# Side-chain replacements in a minibinder against a putative tRNA methyltransferase

An exposed β-strand edge poses a mixed chemical problem: its backbone needs hydrogen-bond partners in the correct register, while the nonpolar and charged side chains around it must also be accommodated. Such a site was examined on the putative tRNA (cytidine(34)-2'-O)-methyltransferase from Mycoplasmatota, using a 63-residue minibinder.

Target sequence, possibly one domain of the protein: MLNIVLYEPLIPQNTGNIIRTCVGIDAKLHLIKPLGFSLDDKYLKRSGLDYFKKVSLTVYENFSLFEKVNKGHYFYFSRYGQKSYHEIDFKAFKGAVYLIFGKETTGVERTLLATNLAHVYRIPHNDKIRSLNLSNSVAIVSYEYLRQLDFNNLSKVEPDTLKGKDYLSNFKK

Starting binder sequence: GITYSVKKKDGYYFLFELDEKDDMSIETVYGFKEENIKEPVKKAKGDDKELIKELRIKLKSLQ

Predicted starting complex, target first:
């Protein structure tokens, strides 16, 4: 089971984009306080649009409380990771998987990362930026997880409950 | 509407607040160290309604 964890996220638009991702890949979303935005539905609803009503969303006062409630395999993503995210073998882990991403400015708190250094991973990029956007980082790592698991039960074609796989045939001359 | 549930684990009482509206829900988790919860020790059995009431009072006092 895939779980996305945002450590003290600051920007509501990033969380809104991540809500859509979580709905689309059947992931649970966990938010660790403090948040840089109100839990007022107005802000999240605008960012998450129709997907906000479908997401599994849980909020925690702090990371220690999150750890006490949620047992499983923790993976932290940070510019300071000493291994690339693609080196994780997600198939080797049974049970709940937690992908943990930090606040937009400073990431996950440094003592927490240092204590868990063996499970801290980097998304490779050049030195022209400090890090990728939070919502992009979540999507990249989540889809590496999915790729390794052959996308679970996600449809690899346009499903028949929507337009269907042969929809573009309607546009041939 | 809002519903509450509780769980005791690892020296803590957890209060789960589920805020459900028409087509959405947000769960919030609060934690209370068992050593800071005097009233639950006095309960005759694990009555969730009594514990929920006490934890909600403590939560309100922390706001």
């Amino acid at each position: 089971m895939l779980n996305i964890v945002l450590y003290e996220p600051l920007i509501p638009q990033n969380t809104g984009n991540i809500i859509r991702t979580c709905v689309g890949i059947d992931a649970k979303l966990h938010l660790i306080k403090p948040l840089g935005f109100s839990l007022d539905d107005k802000y999240l609803k605008r960012s998450g649009l129709d997907y906000f009503k479908k997401v599994s969303l849980t909020v925690y006062e702090n990371f220690s409380l999150f750890e006490k409630v949620n047992k499983g395999h923790y993976f932290y993503f940070s510019r300071y990771g000493q291994k690339s995210y693609h080196e994780i073998d997600f198939k080797a882990f049974k049970g709940a998987v937690y992908l943990i991403f930090g606040k937009e400015t400073t990431g996950v708190e440094r003592t927490l990362l240092a204590t868990n250094l063996a499970h801290v991973y980097r998304i490779p990029h050049n030195d022209k930026i400090r890090s990728l956007n939070l919502s992009n980082s979540v999507a990249i790592v989540s889809y590496e997880y999915l790729r390794q698991l052959d996308f679970n039960n996600l449809s690899k074609v346009e499903p028949d409950t929507l337009k269907g796989k042969d929809y573009l045939s309607n546009f041939k001359k | 509407g809002i519903t509450y549930s509780v769980k005791k684990k690892d020296g803590y009482y957890f209060l789960f607040e589920l805020d459900e509206k028409d087509d959405m829900s947000i769960e919030t988790v609060y934690g209370f160290k068992e050593e800071n919860i005097k009233e639950p020790v006095k309960k005759a059995k694990g009555d969730d309604k009594e514990l929920i009431k006490e934890l909600r009072i403590k939560l309100k006092s922390l706001q």

All structures were predicted, and each outcome came from comparing computed interfaces rather than from measurement.

In the starting model, binder strand 3 paired with the target backbone, Glu27 with target Leu57 and Val59, and Val29 with target Val59. Binder Tyr12 and Phe14, on strand 2, lay against a target helix. Each round modified the incumbent, the best design up to that point.

## Round 1: D22P, S25V, E27Q

The combination of D22P, S25V and E27Q was predicted to be beneficial and was carried forward. Binder loop residue 22, previously without a stable contact, gained a backbone hydrogen bond to target Lys53, perhaps because proline restricted the loop. On strand 3, binder Val25 remained peripheral, while Gln27 kept the backbone pairing and rested on target Thr58 without glutamate's hydrogen bond to it. Individual contributions were not resolved.

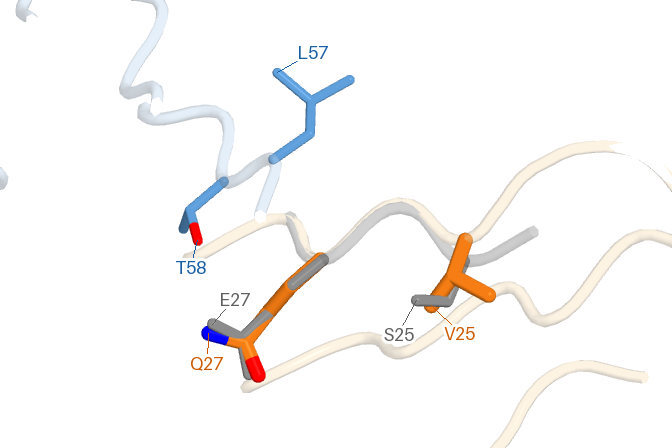
E27Q and S25V beside target Leu57 and Thr58, with old side chains gray, new ones orange and target residues blue. Throughout, dashed lines are the polar contacts of just the one model drawn; the discussion ignores those that don't recur across predictions.

## Round 2: K9R, F16Y, T28L

The K9R, F16Y and T28L variant scored below the incumbent. Binder Arg9, on strand 1, made new hydrogen bonds to the backbone of target Lys68 and Val69, and binder Tyr16 grazed the latter. However, binder Leu28 met target Val59 more loosely than threonine had, and binder Val29 lost target Leu65. Looser packing along strand 3 may have outweighed the added bonds.

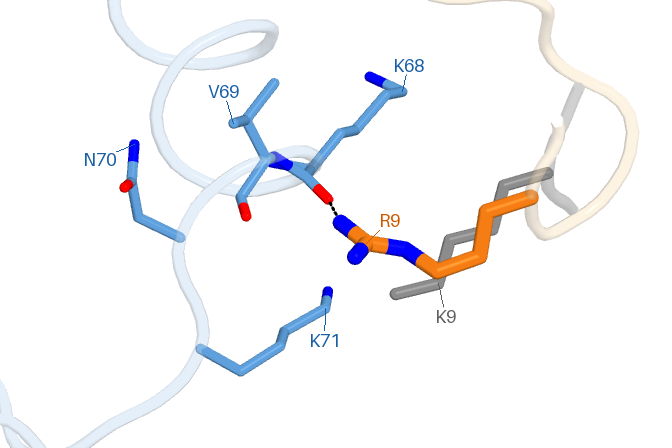
K9R with target Lys68, Val69, Asn70 and Lys71.

## Round 3: K21S, T28L

Pairing K21S with T28L gave a much poorer predicted binder. Binder Lys21, on strand 2, had formed a salt bridge with target Asp40, which the short, neutral serine could not replace. Binder Leu28 kept contact with target Val59, and binder Ile26 gained target Leu57, so the missing charge pair was the likelier cause.

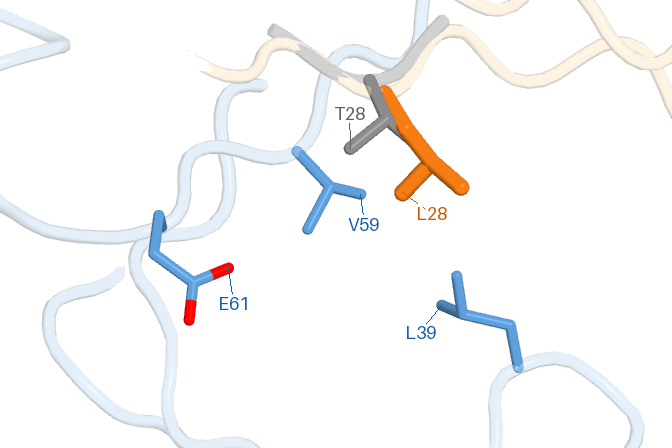
T28L with target Leu39, Val59 and Glu61.

## Round 4: F14Y, V29I

F14Y and V29I together were predicted to diminish binding. Binder Tyr14 retained target Leu65 and Val69 but lost Lys68. Binder Ile29 preserved the backbone pairing while exchanging target Leu65 for Thr58 and Val69. The slightly larger side chains may have fitted less well against the helix.

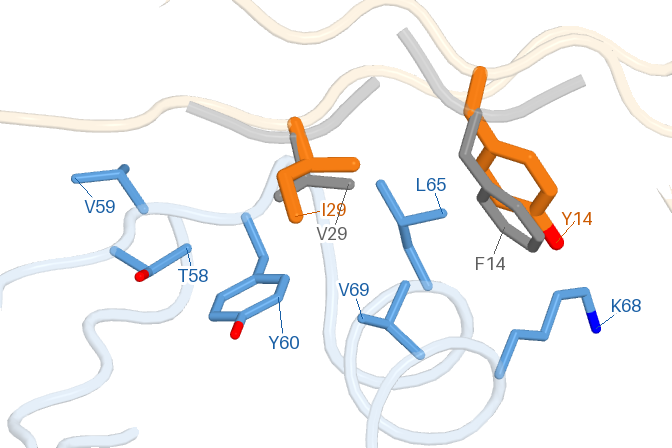
V29I and F14Y with target Thr58, Tyr60, Leu65, Lys68 and Val69.

## Round 5: K21F, Q27N

With K21F and Q27N, the design scored far below the incumbent. Binder Phe21 lay against target Lys45 instead of bridging to Asp40, whereas binder Asn27 kept glutamine's contacts. Binder Met24 also lost target Phe52. New interactions, including a salt bridge from binder Glu20 to target Lys54, apparently did not compensate.

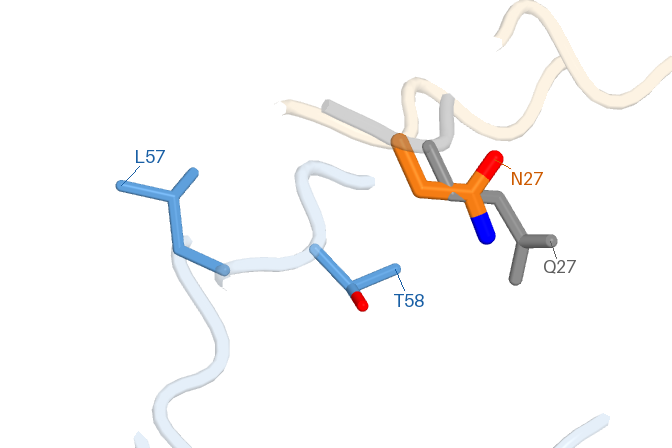
Q27N with target Leu57 and Thr58.

## Round 6: K21N, V29W

K21N with V29W was predicted to be strongly deleterious. The binder could not be placed reliably, so its new contacts were unknown. Asparagine removed the charge that had paired with target Asp40, and tryptophan may have crowded the space beside target Tyr60 and Leu65.

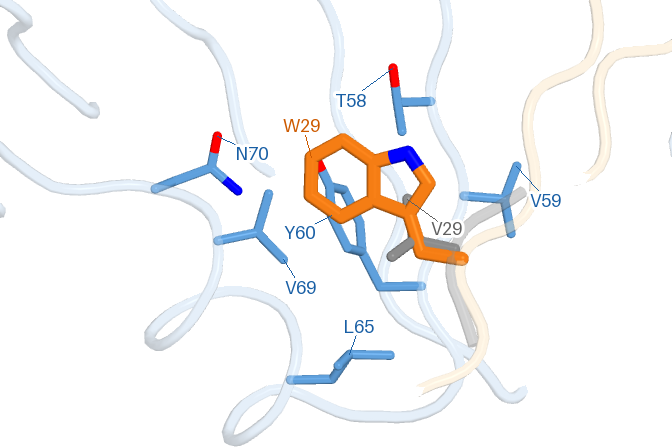
V29W, overlaid on the incumbent's pose, with target Val59, Tyr60, Leu65 and Val69.

## Round 7: F14V, T28W

F14V and T28W were jointly predicted to boost binding, and this variant became the incumbent. Binder Trp28 kept target Val59 and also reached Leu39, plausibly because its broad indole ring could span both nonpolar side chains. The smaller binder Val14 retained target Leu65 but gave up Lys68 and Val69, and neighboring binder Phe16 took over the Val69 contact. Neither replacement was tested alone.

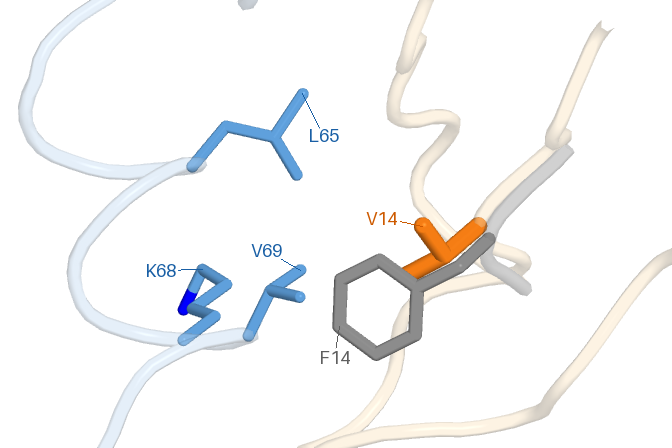
F14V with target Leu65, Lys68 and Val69.

## Round 8: Y12R, D23L

Y12R plus D23L produced a far poorer predicted binder. No dependable arrangement of the complex emerged. In the incumbent, binder Tyr12 had rested on target Lys68, and binder loop residue Asp23 had formed a salt bridge with target Lys45. Leucine could not supply that charge, and arginine may have been repelled by target Lys68.

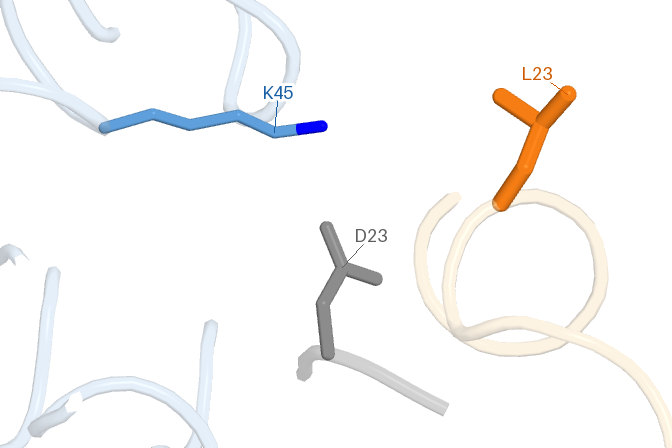
D23L, overlaid on the incumbent's pose, with target Lys45.

## Round 9: Y12T, V29I, K49A

The variant carrying Y12T, V29I and K49A scored far below the incumbent. Its position on the target was uncertain. Binder Thr12 may have been too short to cover target Lys68 as tyrosine had, and V29I had already appeared in a poorer variant. Binder Lys49, in helix 1, had made no lasting target contact, although an indirect effect remained possible.

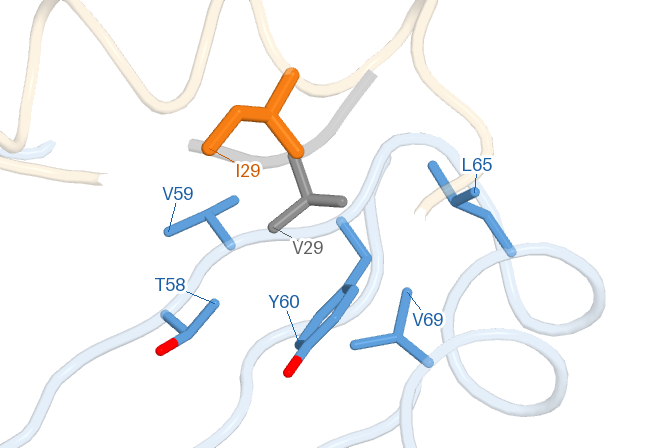
V29I, overlaid on the incumbent's pose, with target Val59, Tyr60, Leu65 and Val69.

## Round 10: Y12W, D23W

Y12W and D23W were predicted to diminish binding sharply. Binder Trp12 still contacted target Lys68, while binder Trp23 traded the salt bridge for packing against target Lys45 and Phe52. Binder Phe16 lost target Val69. Aromatic contact seemed a poor substitute for the charge pair, although Y12W may have contributed.

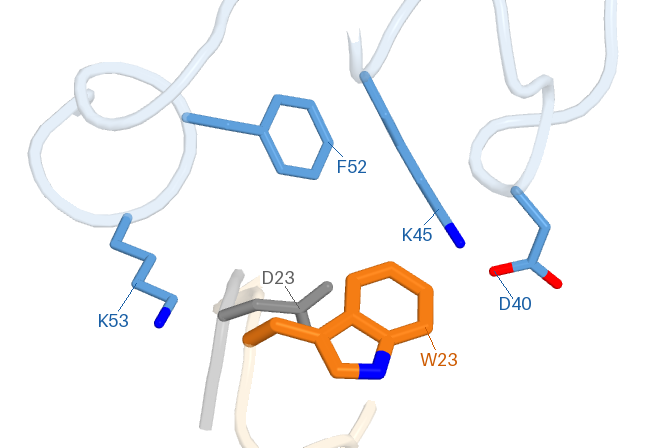
D23W with target Asp40, Lys45, Phe52 and Lys53.

## Round 11: D23Y, I26M

Combining D23Y with I26M was predicted to be highly deleterious. The modelled complex was too uncertain for contacts to be assigned. Tyrosine removed the charge facing target Lys45, and flexible methionine may have covered target Leu39 less well than the branched binder Ile26 on strand 3.

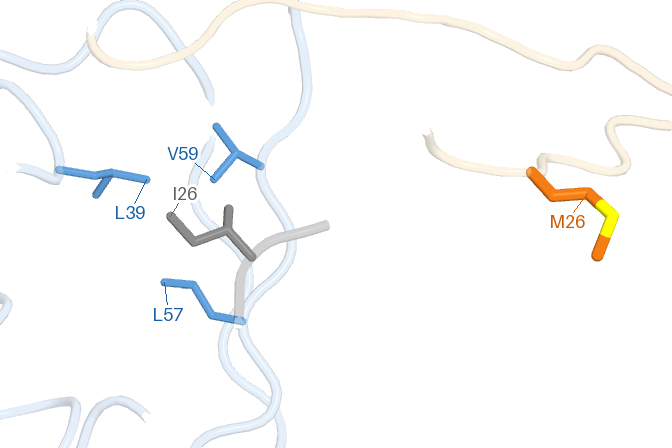
I26M, overlaid on the incumbent's pose, with target Leu39, Leu57 and Val59.

## Round 12: V25S, Q27E, W28T

V25S, Q27E and W28T, all returns to starting residues, gave a poorer predicted binder. Binder position 25 remained marginal, and binder Glu27 recovered its hydrogen bond to target Thr58. Binder Thr28 kept target Val59 but lost Leu39, which supported a role for tryptophan's reach without isolating it.

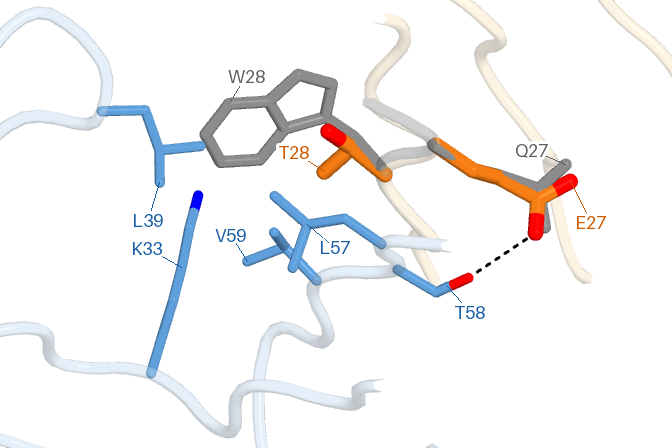
Q27E and W28T with target Leu39, Leu57, Thr58 and Val59.

## Round 13: D10Y, D23N, I26Y

The D10Y, D23N and I26Y design scored far below the incumbent. Binder loop residue Tyr10 settled against target Lys68, which aspartate had only brushed, and binder position 26 shifted from target Leu39 to Leu57. Binder Val25 gained backbone bonds to target Val55 and Leu57. However, neutral binder Asn23 lost the bridge to target Lys45, binder Lys21 lost target Asp40, and binder Met24 left target Phe52. Longer strand pairing apparently could not offset these losses.

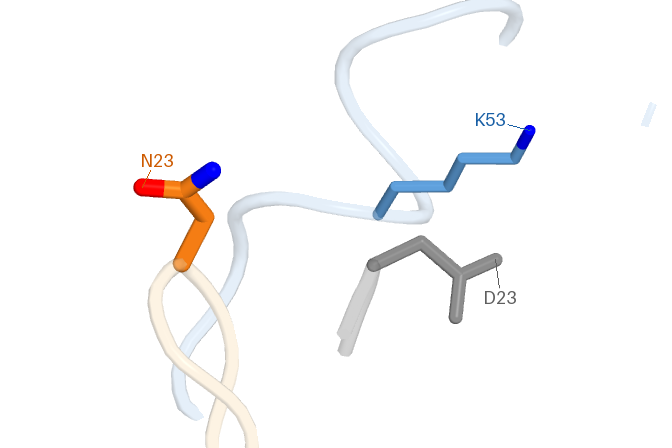
D23N near target Lys53, with the incumbent overlaid on the variant's pose.

## Round 14: D23W, G31L

D23W together with G31L was predicted to diminish binding greatly. No reliable placement was obtained. The charge partner of target Lys45 was again absent, and leucine may have been too bulky where binder Gly31, on strand 3, had skimmed target Leu65.

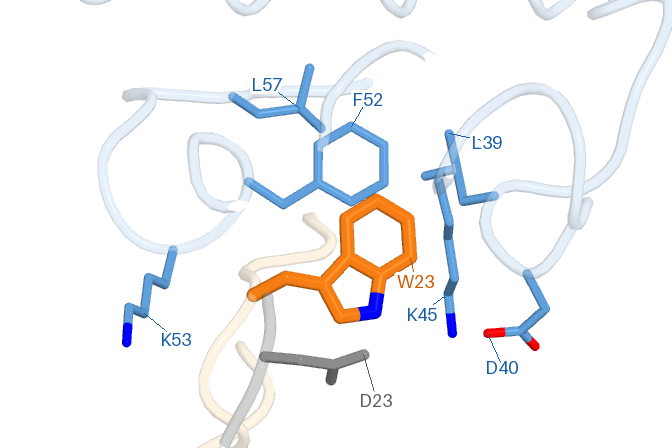
D23W, overlaid on the incumbent's pose, with target Asp40, Lys45, Phe52 and Lys53.

## Round 15: Y12I, F16D, D23N

Y12I, F16D and D23N yielded a much poorer predicted binder. Its orientation was unresolved, so contacts could not explain the result. Plausible costs included removing the ring beside target Lys68, placing a carboxylate by nonpolar target Val69, and neutralizing the partner of target Lys45.

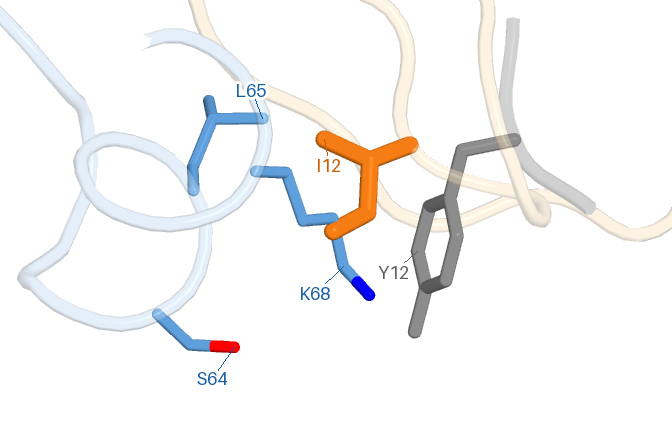
Y12I, overlaid on the incumbent's pose, with target Ser64, Leu65 and Lys68.

## Round 16: Q27N, W28L, Y30H

The set of Q27N, W28L and Y30H was predicted to be deleterious. Binder Asn27 added a hydrogen bond to the backbone of target Leu57, and binder His30 hydrogen-bonded to target Glu61 in place of tyrosine's packing. Binder Leu28 retained target Val59 but not Leu39. As in round 12, added polar contacts seemed not to repay lost nonpolar coverage.

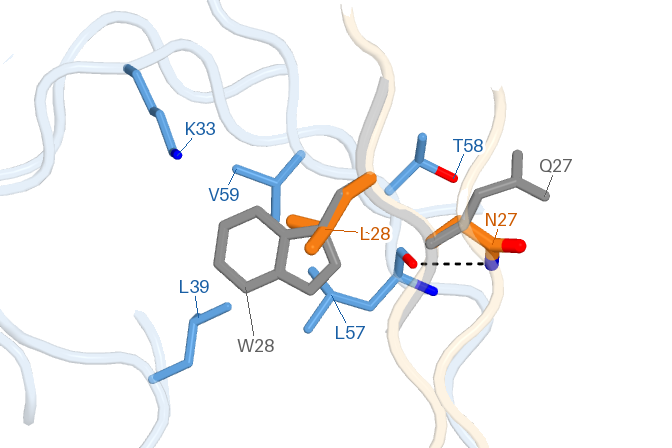
Q27N and W28L with target Leu39, Leu57, Thr58 and Val59.

## The resulting design: F14V, D22P, S25V, E27Q, T28W

The best design was that of round 7, which included the round 1 replacements. It scored far above the starting binder, and its interface was predicted with confidence.

Final binder sequence: GITYSVKKKDGYYVLFELDEKPDMVIQWVYGFKEENIKEPVKKAKGDDKELIKELRIKLKSLQ

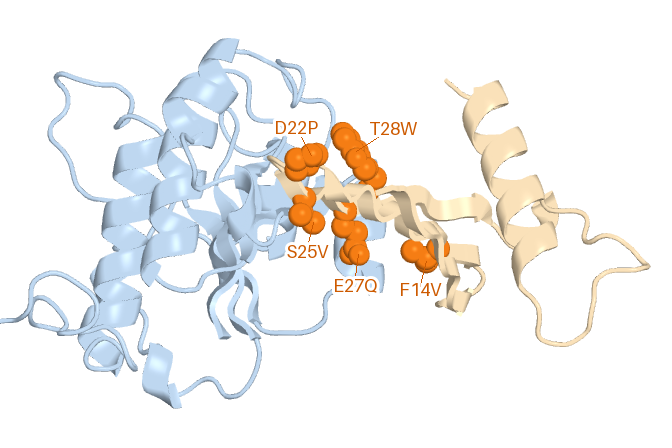
The whole final complex, with the target pale blue, the binder pale orange and side chains that differ from the start as orange spheres.

## What the predictions favored

Because replacements were always made in groups, preferences at single positions remained inferences. The favored interface centered on backbone pairing of binder positions 27 and 29 with the target strand at Leu57 and Val59. Nonpolar side chains flanked it: binder Met24, Ile26 and Trp28 shared target Leu39, with Met24 also covering target Phe52. At binder position 28, neither threonine nor leucine matched tryptophan's reach. Toward the target helix, the predictions favored compact binder Val14 and Val29 against target Leu65, and aromatic binder Tyr12 and Phe16 against target Lys68 and Val69, respectively.

The most consistent preference was for complementary charges, with binder Lys21 facing target Asp40 and binder Asp23 facing target Lys45. Every variant that replaced either binder residue scored far below its incumbent. The predictions therefore argued against neutral or aromatic residues at those positions, against extra bulk at binder position 29, and against gaining hydrogen bonds at the expense of the salt bridges or nonpolar packing.